# A nanobody against a histidine-rich site on a DUF7344 protein

Histidine makes an awkward surface to bind: its ring can pack against nonpolar groups, donate or accept hydrogen bonds, and change its charge. The site on this DUF7344 domain-containing protein from Natronoarchaeum combined a histidine-rich helix with nearby charged residues and a loop, so a binder had to cover rings while accommodating polar atoms. All structures and outcomes here were computational predictions, untested by experiment.

Target: MTQLSTDGLDLSPDQVYDVLGHPYRRHTLCVLHSRPGSVDLTELATAVSARCDEQTPVEVDDTERHTVLVELHHNHVPRLRSVGLVAYNPAESGAVELVGDIEPLLPTLRSEDDDLQQYRLD

Starting nanobody: EVQLVESGGGLVQTGGSLRLSCTASGSISSFDYMGWYRQVPGTQYELVAGILSSGSINYEDSVKGRFTISRDNAKNTLYLQMNSLKPEDTGMYYCAGISPTSFKLSWGQGTQVTVSS

Predicted structure:
């Protein structure tokens, strides 16, 4: 609990808690960490929605995907970008890329995710 | 296809003001999200301000307190009031939106804003 490190993130402890305080932001970081390169916003919205509802990506319907997409675009991705964790260019590819080092956050992200996921990151 | 058209750009001195307008061929109330973006050619697009149909608003940190986004559904117009302009605000400004039937931004053609020192 007291071992949450902010070294290498250049974030205050309060900023870290704010970043991790919403499931969409936590799932976004997990999805981006598990994939090389950038993730298109529509694909990210599908993956985040699937994680939130414990579904496969194929099971996510268009209405659900759209709702998550708008919230990621409007609120969550900009918050992550403002603290230097992701890059996002909505006009070109619409893709989101992890650019910050989130290794200090992984113990917390995995702890939150273990009760909701069956597979491991290898 | 809904078309978005920006206007109100121009040349202005540092410290000046401009008001950008964006109109749609359909109703702007059909968008769940609308926003203003800017780009200096050869660089990435930057979100300047966004507004949800719920009324929730976000601003890029560098424009907070200087720019105001608003939507007037009766006039079918999205606005960006830009005050206290700086040379670094120079760029092409675009209106864009996301609707329930679209997973990508629908973009306008842009309007040029140039802030001289």
């Amino acid at each position: 609990m007291t071992q949450l490190s902010t070294d290498g993130l250049d974030l205050s402890p309060d900023q870290v808690y704010d970043v991790l305080g919403h499931p969409y932001r936590r799932h976004t970081l997990c999805v981006l960490h598990s994939r090389p390169g950038s993730v298109d916003l529509t694909e990210l919205a599908t993956a985040v929605s699937a994680r939130c509802d414990e579904q496969t990506p194929v099971e996510v319907d268009d209405t659900e995907r759209h709702t998550v997409l708008v919230e990621l675009h409007h609120n969550h991705v900009p918050r992550l970008r403002s603290v230097g964790l992701v890059a996002y260019n909505p006009a070109e590819s619409g893709a989101v890329e992890l650019v910050g080092d989130i290794e200090p956050l992984l113990p917390t992200l995995r702890s939150e995710d273990d009760d909701l996921q069956q597979y491991r990151l290898d | 296809e809904v078309q978005l058209v920006e206007s109100g750009g121009g040349l202005v001195q540092t410290g000046g003001s401009l008001r950008l307008s964006c109109t749609a061929s359909g109703s702007i109330s059909s968008f769940d999200y609308m926003g203003w973006y800017r780009q200096v050619p050869g660089t990435q697009y930057e979100l300047v301000a966004g507004i949800l149909s719920s009324g929730s608003i976000n601003y890029e940190d560098s424009v907070k307190g200087r720019f105001t986004i608003s939507r007037d559904n009766a006039k079918n117009t999205l606005y960006l009031q830009m005050n206290s302009l700086k040379p670094e605000d120079t760029g092409m400004y675009y209106c864009a939106g996301i609707s329930p039937t679209s997973f990508k931004l629908s973009w306008g053609q842009g309007t040029q804003v140039t802030v001289s020192s």

Residues were numbered sequentially along each chain, without an antibody numbering scheme. A script chose the edits, applying each set to the best design so far, called the parent sequence.

At the start, the binder's antigen-binding loops (CDRs) lay along the helix carrying target His66, His73 and His74. Its framework reached target His73, Arg81 and the stretch from Asn89 to Ala91.

## The loops over the histidine helix

Trial 1 made p.Leu52Asp in CDR2. Benchmarked against the parent sequence, this variant ranked lower for predicted binding. Binder Leu52 had packed against target His74, whereas the aspartate variant could not be placed reliably. A short carboxylate may have covered the ring poorly and been repelled by nearby target Glu71.

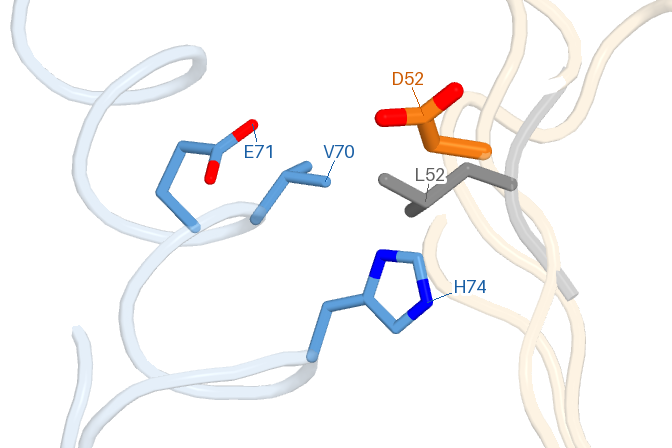
Binder p.Leu52Asp beside target Val70, Glu71 and His74, with the old side chain gray, the new one orange and target residues blue. The close-ups each come from a single predicted structure, whose polar contacts are dashed; a bond that most other predictions lack is treated as absent in the text.

Trial 2 combined p.Tyr33Leu/p.Ser102His/p.Leu105Ile across CDR1 and CDR3. Predicted affinity fell relative to the parent sequence. Binder Tyr33 had packed on target His73 and His74 and hydrogen-bonded to His73. The backbone of binder Ser102 had bonded to target His66, and binder Leu105 had rested on target His73 and Pro90. The variant's placement was uncertain, and no single edit could be blamed.

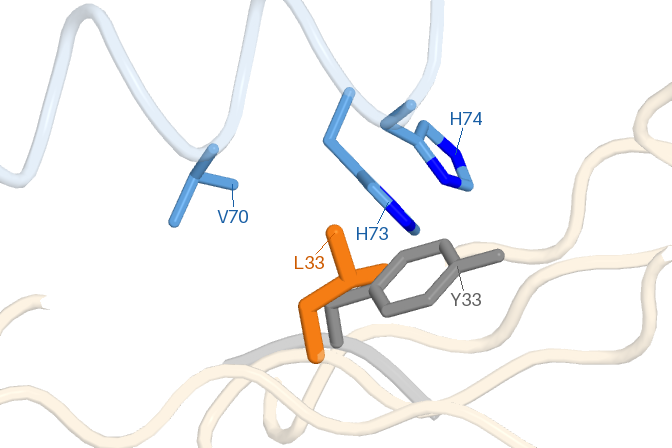
Binder p.Tyr33Leu near target Val70, His73 and His74.

Trial 3 tested p.Tyr33Gly alone. The modelled complex appeared less stable than that of the parent sequence. No dependable arrangement emerged, but glycine had no side chain to take over tyrosine's work, which suggested that target His73 and His74 needed some cover from this position.

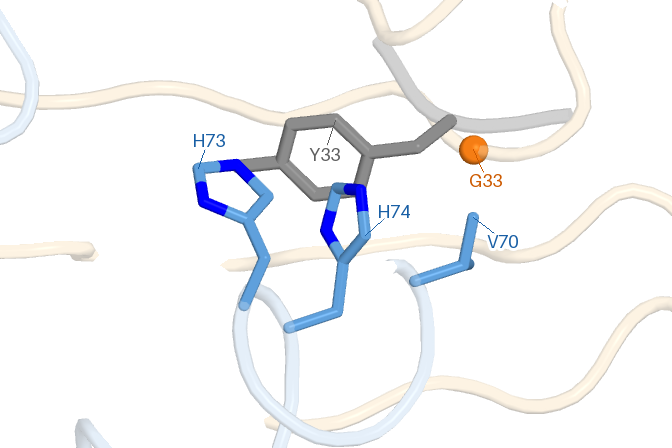
Binder p.Tyr33Gly near target Val70, His73 and His74.

## The surroundings of target His74

Trial 4 introduced p.Ser56Asp in CDR2. The variant ranked above the parent sequence for predicted binding. Binder Ser56 had hydrogen-bonded to target His74 through both backbone and side chain, yet Asp56 only grazed it. A carboxylate can accept a hydrogen bond from histidine, but the contacts in this model did not explain the gain. The edit was carried forward.

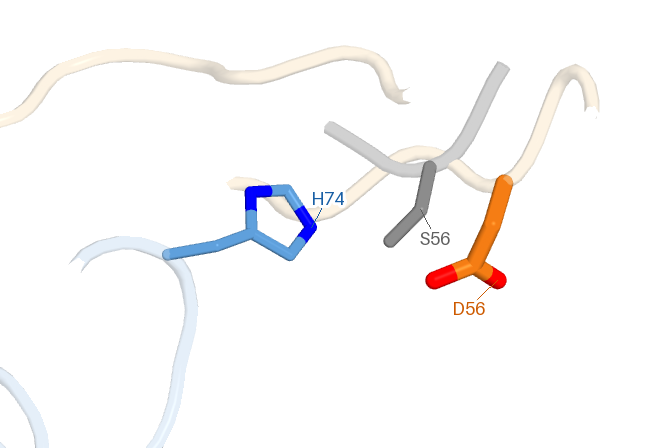
Binder p.Ser56Asp beside target His74.

Trial 5 made p.Asn58His, also in CDR2. Predicted affinity stayed about level with the parent sequence. Binder Asn58 had hydrogen-bonded to the backbone of target His74 and to Asn75. The histidine made only glancing contact with target His74, Asn75, Pro78 and Arg79, so those bonds seemed dispensable here. The parent sequence kept Asn58.

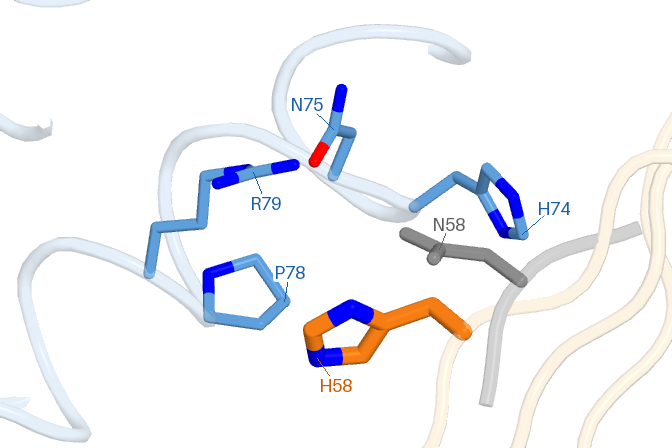
Binder p.Asn58His among target His74, Asn75, Pro78 and Arg79.

Trial 6 applied p.Tyr33Leu by itself. The modelled complex appeared more stable than that of the parent sequence. In this background binder Tyr33 had packed on target His73 and His74 without a hydrogen bond, and leucine preserved that packing, so an aliphatic side chain evidently could serve. Binder Ile98, however, lost its packing on target Leu69 and Val70, leaving the gain without an obvious source. Leu33 joined Asp56 in the parent sequence.

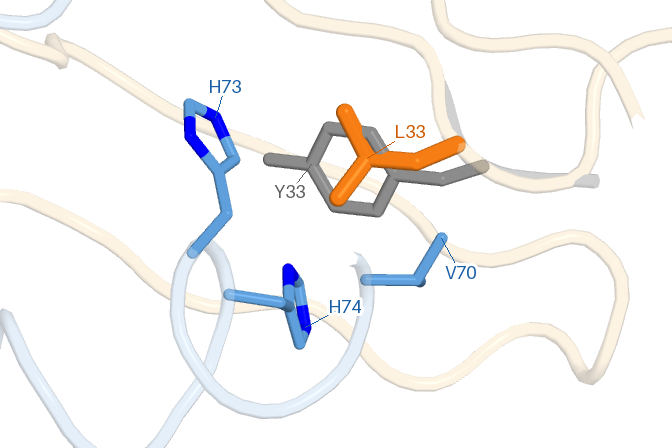
Binder p.Tyr33Leu with target Val70, His73 and His74.

Trial 7 tested p.Ile57Thr in CDR2. Against the parent sequence, it ranked far lower for predicted binding. Binder Ile57 had only brushed target His74, and the variant had no well-defined position on the target. So slight a contact could not explain the drop, although a smaller, more polar residue might have unsettled the loop itself.

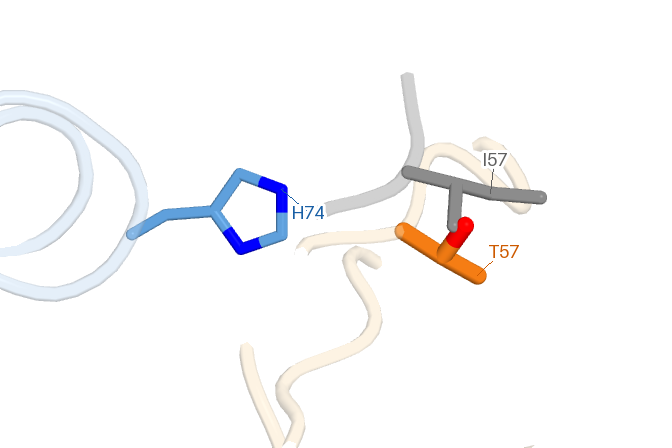
Binder p.Ile57Thr near target His74.

Trial 8 made p.Asn58Thr. Predicted affinity fell sharply from that of the parent sequence. Binder Asn58 had packed on target His74 and bonded to its backbone, while the threonine variant could not be positioned with any certainty. Since histidine had been tolerated without that bond, threonine's shorter reach or its branching close to the backbone seemed a likelier cause.

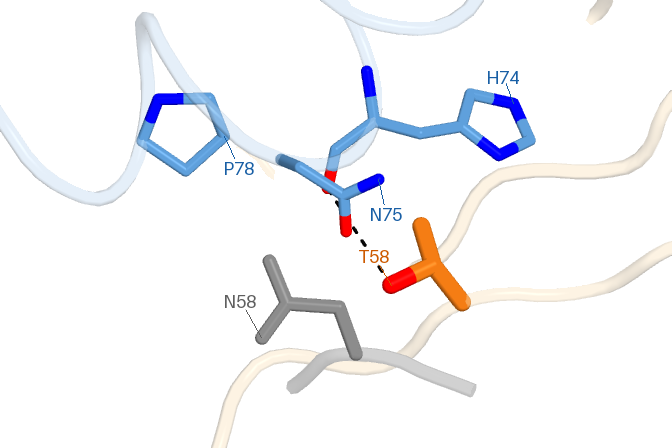
Binder p.Asn58Thr near target His74, Asn75 and Pro78.

Trial 9 introduced p.Leu52Lys. The modelled complex appeared far less stable than that of the parent sequence. Binder Lys52 retained leucine's packing on target His74, added packing on Val70 and formed a salt bridge with Glu71. Meanwhile, binder Asp56 lost the hydrogen bond to target His74 that it made in the parent sequence's model. That loss may have contributed, but the contacts hardly accounted for so large a drop. A new salt bridge was no guarantee of improvement.

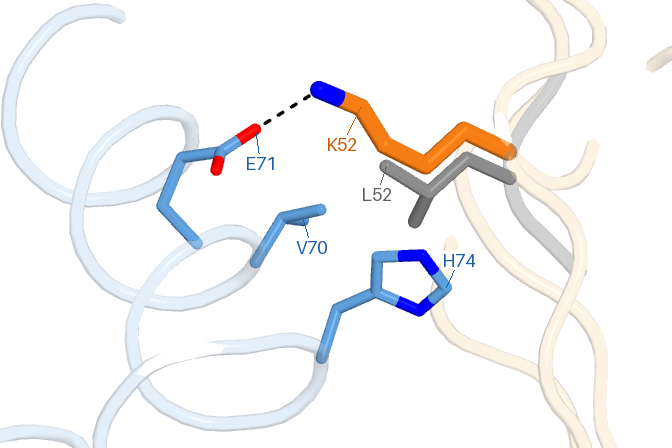
Binder p.Leu52Lys beside target Val70, Glu71 and His74.

## CDR3 and its neighbouring loops

Trial 10 combined p.Pro100Glu/p.Ser102Ala/p.Phe103Pro in CDR3. The variant ranked below the parent sequence for predicted binding. Binder Glu100 packed on target His66, which proline had only skimmed, while Ala102 gave up serine's faint contact there. Binder Pro103 kept the backbone hydrogen bond to target Thr42 but lacked phenylalanine's packing on Asp62.

Elsewhere, binder Asp32 gained packing on target His66, while framework Tyr45 and Trp107 lost theirs on target Ala91. Moving a proline within the loop may have shifted the binder toward one end of the site, though the edits' effects were inseparable.

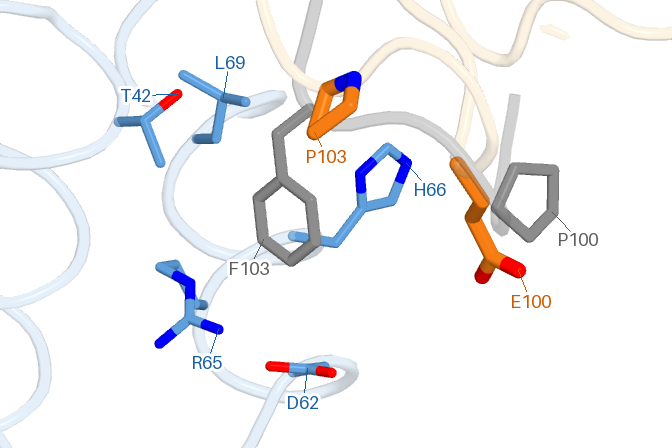
Binder p.Pro100Glu/p.Phe103Pro with target Thr42, Asp62, Arg65, His66 and Leu69.

Trial 11 tested p.Leu105Tyr in CDR3. Predicted affinity dropped far below that of the parent sequence. Binder Leu105 had packed against target His73 and Pro90, and the tyrosine variant yielded no trustworthy arrangement. Its ring shape or hydroxyl may have suited this spot poorly, at least in this background.

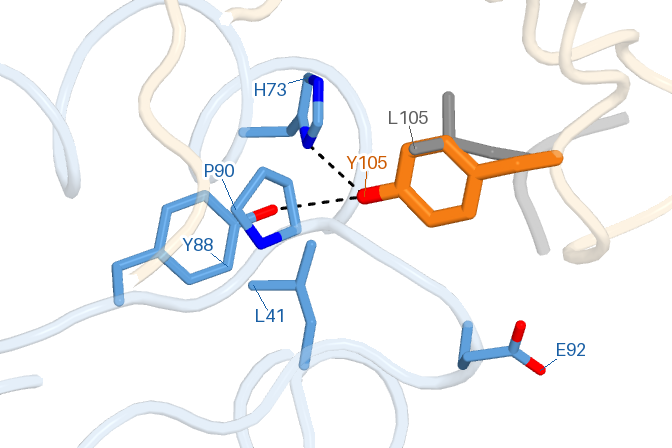
Binder p.Leu105Tyr among target Leu41, His73, Tyr88, Pro90 and Glu92.

Trial 12 combined p.Leu33Tyr/p.Leu52Lys/p.Leu105Trp, spanning all three CDRs. The modelled complex appeared far more stable than that of the parent sequence. Binder Tyr33 kept leucine's packing on target His73 and His74, extended it to Val70 and hydrogen-bonded to His74. Binder Lys52 again packed on target Val70 and His74 and paired with Glu71. Binder Trp105 packed on target His73, without leucine's contact to Pro90.

Binder Asp32, Ile98 and Pro100 also gained packing on target His66, while binder Phe103 lost its backbone bond to target Thr42. Lys52 alone had fared badly, and Leu33 had earlier beaten tyrosine, so the edits' effects apparently depended on their surroundings. Trp105 was never tested alone, and no individual edit could take the credit. All three were carried forward.

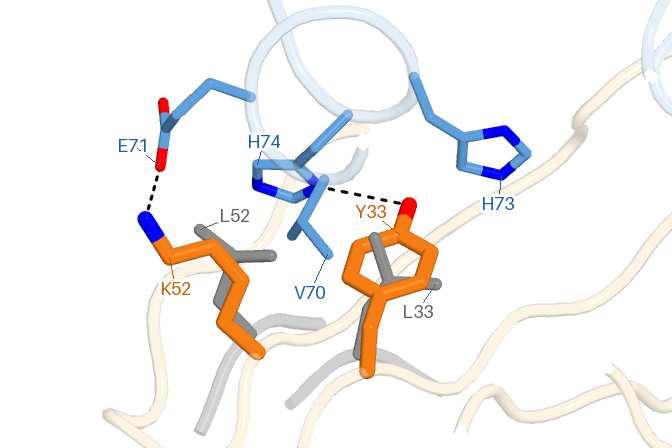
Binder p.Leu33Tyr/p.Leu52Lys with target Val70, Glu71, His73 and His74.

## The rim of the helix

Trial 13 made p.Tyr33Arg. Benchmarked against the parent sequence, it ranked far lower for predicted binding. Binder Tyr33 had covered target Val70, His73 and His74 and bonded to His74, whereas the arginine variant's placement was unresolved. Taken with the glycine and leucine results, this suggested that the position favored uncharged bulk.

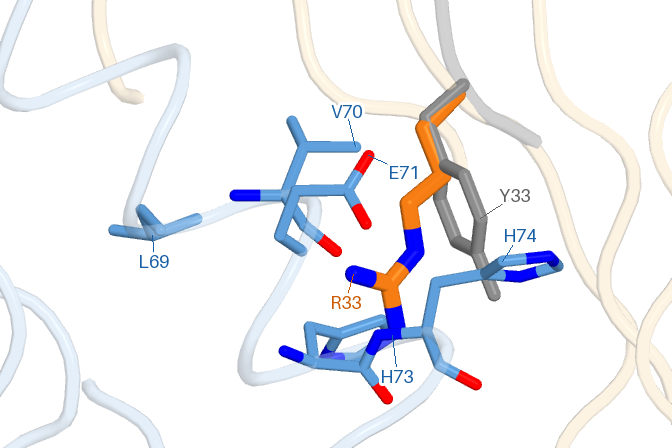
Binder p.Tyr33Arg, laid onto the earlier design's pose, near target Leu69, Val70, Glu71, His73 and His74.

Trial 14 combined p.Asp32Tyr/p.Asp56Tyr/p.Ile57Val in CDR1 and CDR2. Predicted affinity fell steeply relative to the parent sequence. Binder Asp32 had packed on and hydrogen-bonded to target His66, binder Asp56 had bonded to target His74, and binder Ile57 had lain at that residue's fringe. No credible arrangement was found. Exchanging compact hydrogen-bond acceptors for bulky rings was a plausible cause, but no edit was isolated.

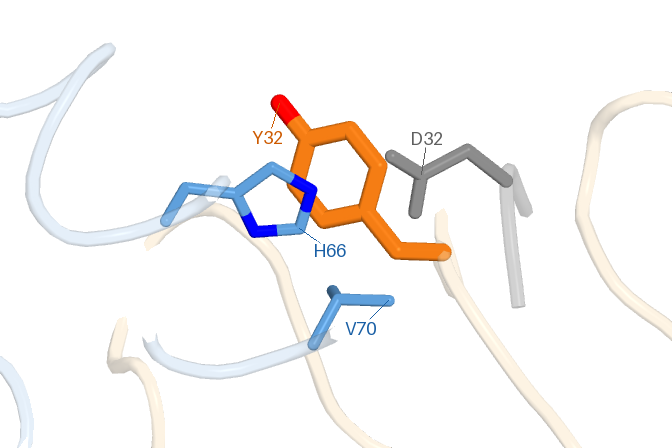
Binder p.Asp32Tyr near target His66 and Val70.

Trial 15 combined p.Asp56Ser/p.Asn58Gln/p.Trp105Asn. The modelled complex appeared much less stable than that of the parent sequence. Binder Asp56 and Asn58 had hydrogen-bonded to target His74, and binder Trp105 had packed on target His73. With the variant's position in doubt, reduced cover of His73 and altered polar geometry around His74 both remained possible explanations.

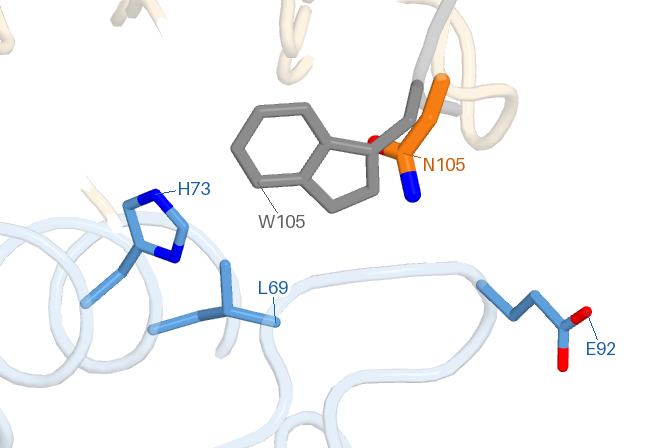
Binder p.Trp105Asn, laid onto the earlier design's pose, near target Leu69, His73 and Glu92.

Trial 16 tested p.Gly50Thr in CDR2. It ranked far below the parent sequence for predicted binding. Binder Gly50 had made only marginal contact with target His74, and the variant could not be seated reliably. Glycine may have left room that a branched side chain would crowd.

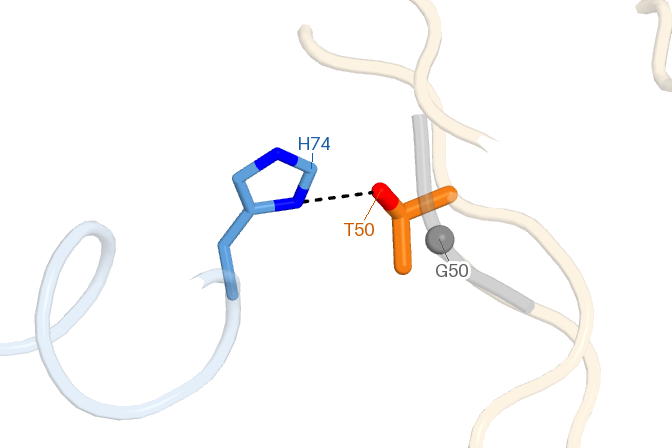
Binder p.Gly50Thr beside target His74.

Trial 17 combined p.Lys52Tyr/p.Asn58Thr/p.Trp105Tyr. Predicted affinity fell far below that of the parent sequence. Binder Lys52 had packed on target Val70 and His74 and paired with Glu71, binder Asn58 had bonded to the target His74 backbone, and binder Trp105 had covered target His73. The new contacts could not be established. Tyrosine could not form the salt bridge, and Thr58 and Tyr105 had each fared badly alone in an earlier background, but their shares here were unknown.

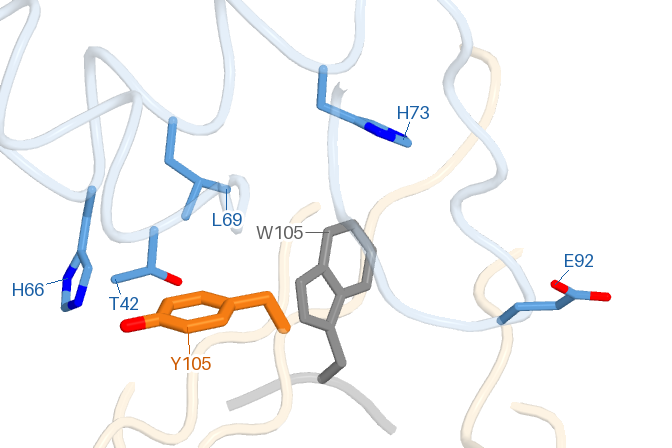
Binder p.Trp105Tyr among target Thr42, His66, Leu69, His73 and Glu92.

## The whole interface

The best design came from trial 12. It differed from the start by p.Leu52Lys/p.Ser56Asp/p.Leu105Trp, with Tyr33 restored. It ranked far above the start for predicted binding, and its interface was modelled with confidence.

Final nanobody: EVQLVESGGGLVQTGGSLRLSCTASGSISSFDYMGWYRQVPGTQYELVAGIKSSGDINYEDSVKGRFTISRDNAKNTLYLQMNSLKPEDTGMYYCAGISPTSFKWSWGQGTQVTVSS

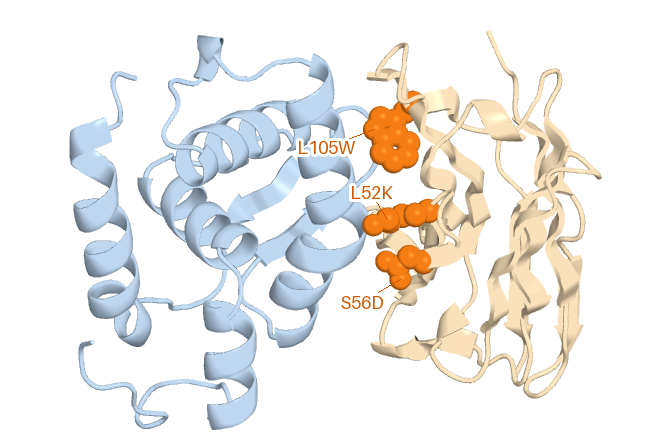
The whole final complex, with the target pale blue, the binder pale orange and side chains that differ from the start as orange spheres.

The predictions favored a binder that covered the target's histidines and supplied polar partners at their edges. Around target Val70, His73 and His74, they preferred uncharged bulk at binder position 33, either leucine or tyrosine depending on background. Binder Asp56 and Asn58 offered hydrogen bonds to target His74, though histidine was tolerated at 58. Binder Lys52 reached target Glu71 with a long, positive side chain, but was favored only alongside Tyr33 and Trp105, the latter covering target His73.

At target His66, the best model used binder Asp32 as a polar partner, with packing from Ile98, Pro100 and Phe103. The framework contributed aromatic side chains, with Tyr37 on target His73 and Pro90, and Tyr45 and Trp107 on target Pro90 and Ala91. Binder Gln44 packed on target Asn89, and binder Glu60 paired with target Arg81. These framework positions were never varied, so their importance was untested.

In the binder, the predictions argued against glycine or arginine at 33, aspartate at 52, threonine at 50, 57 or 58, and tyrosine at 105. They also favored caution with lightly contacting CDR2 residues, and judging each edit in the sequence that would carry it.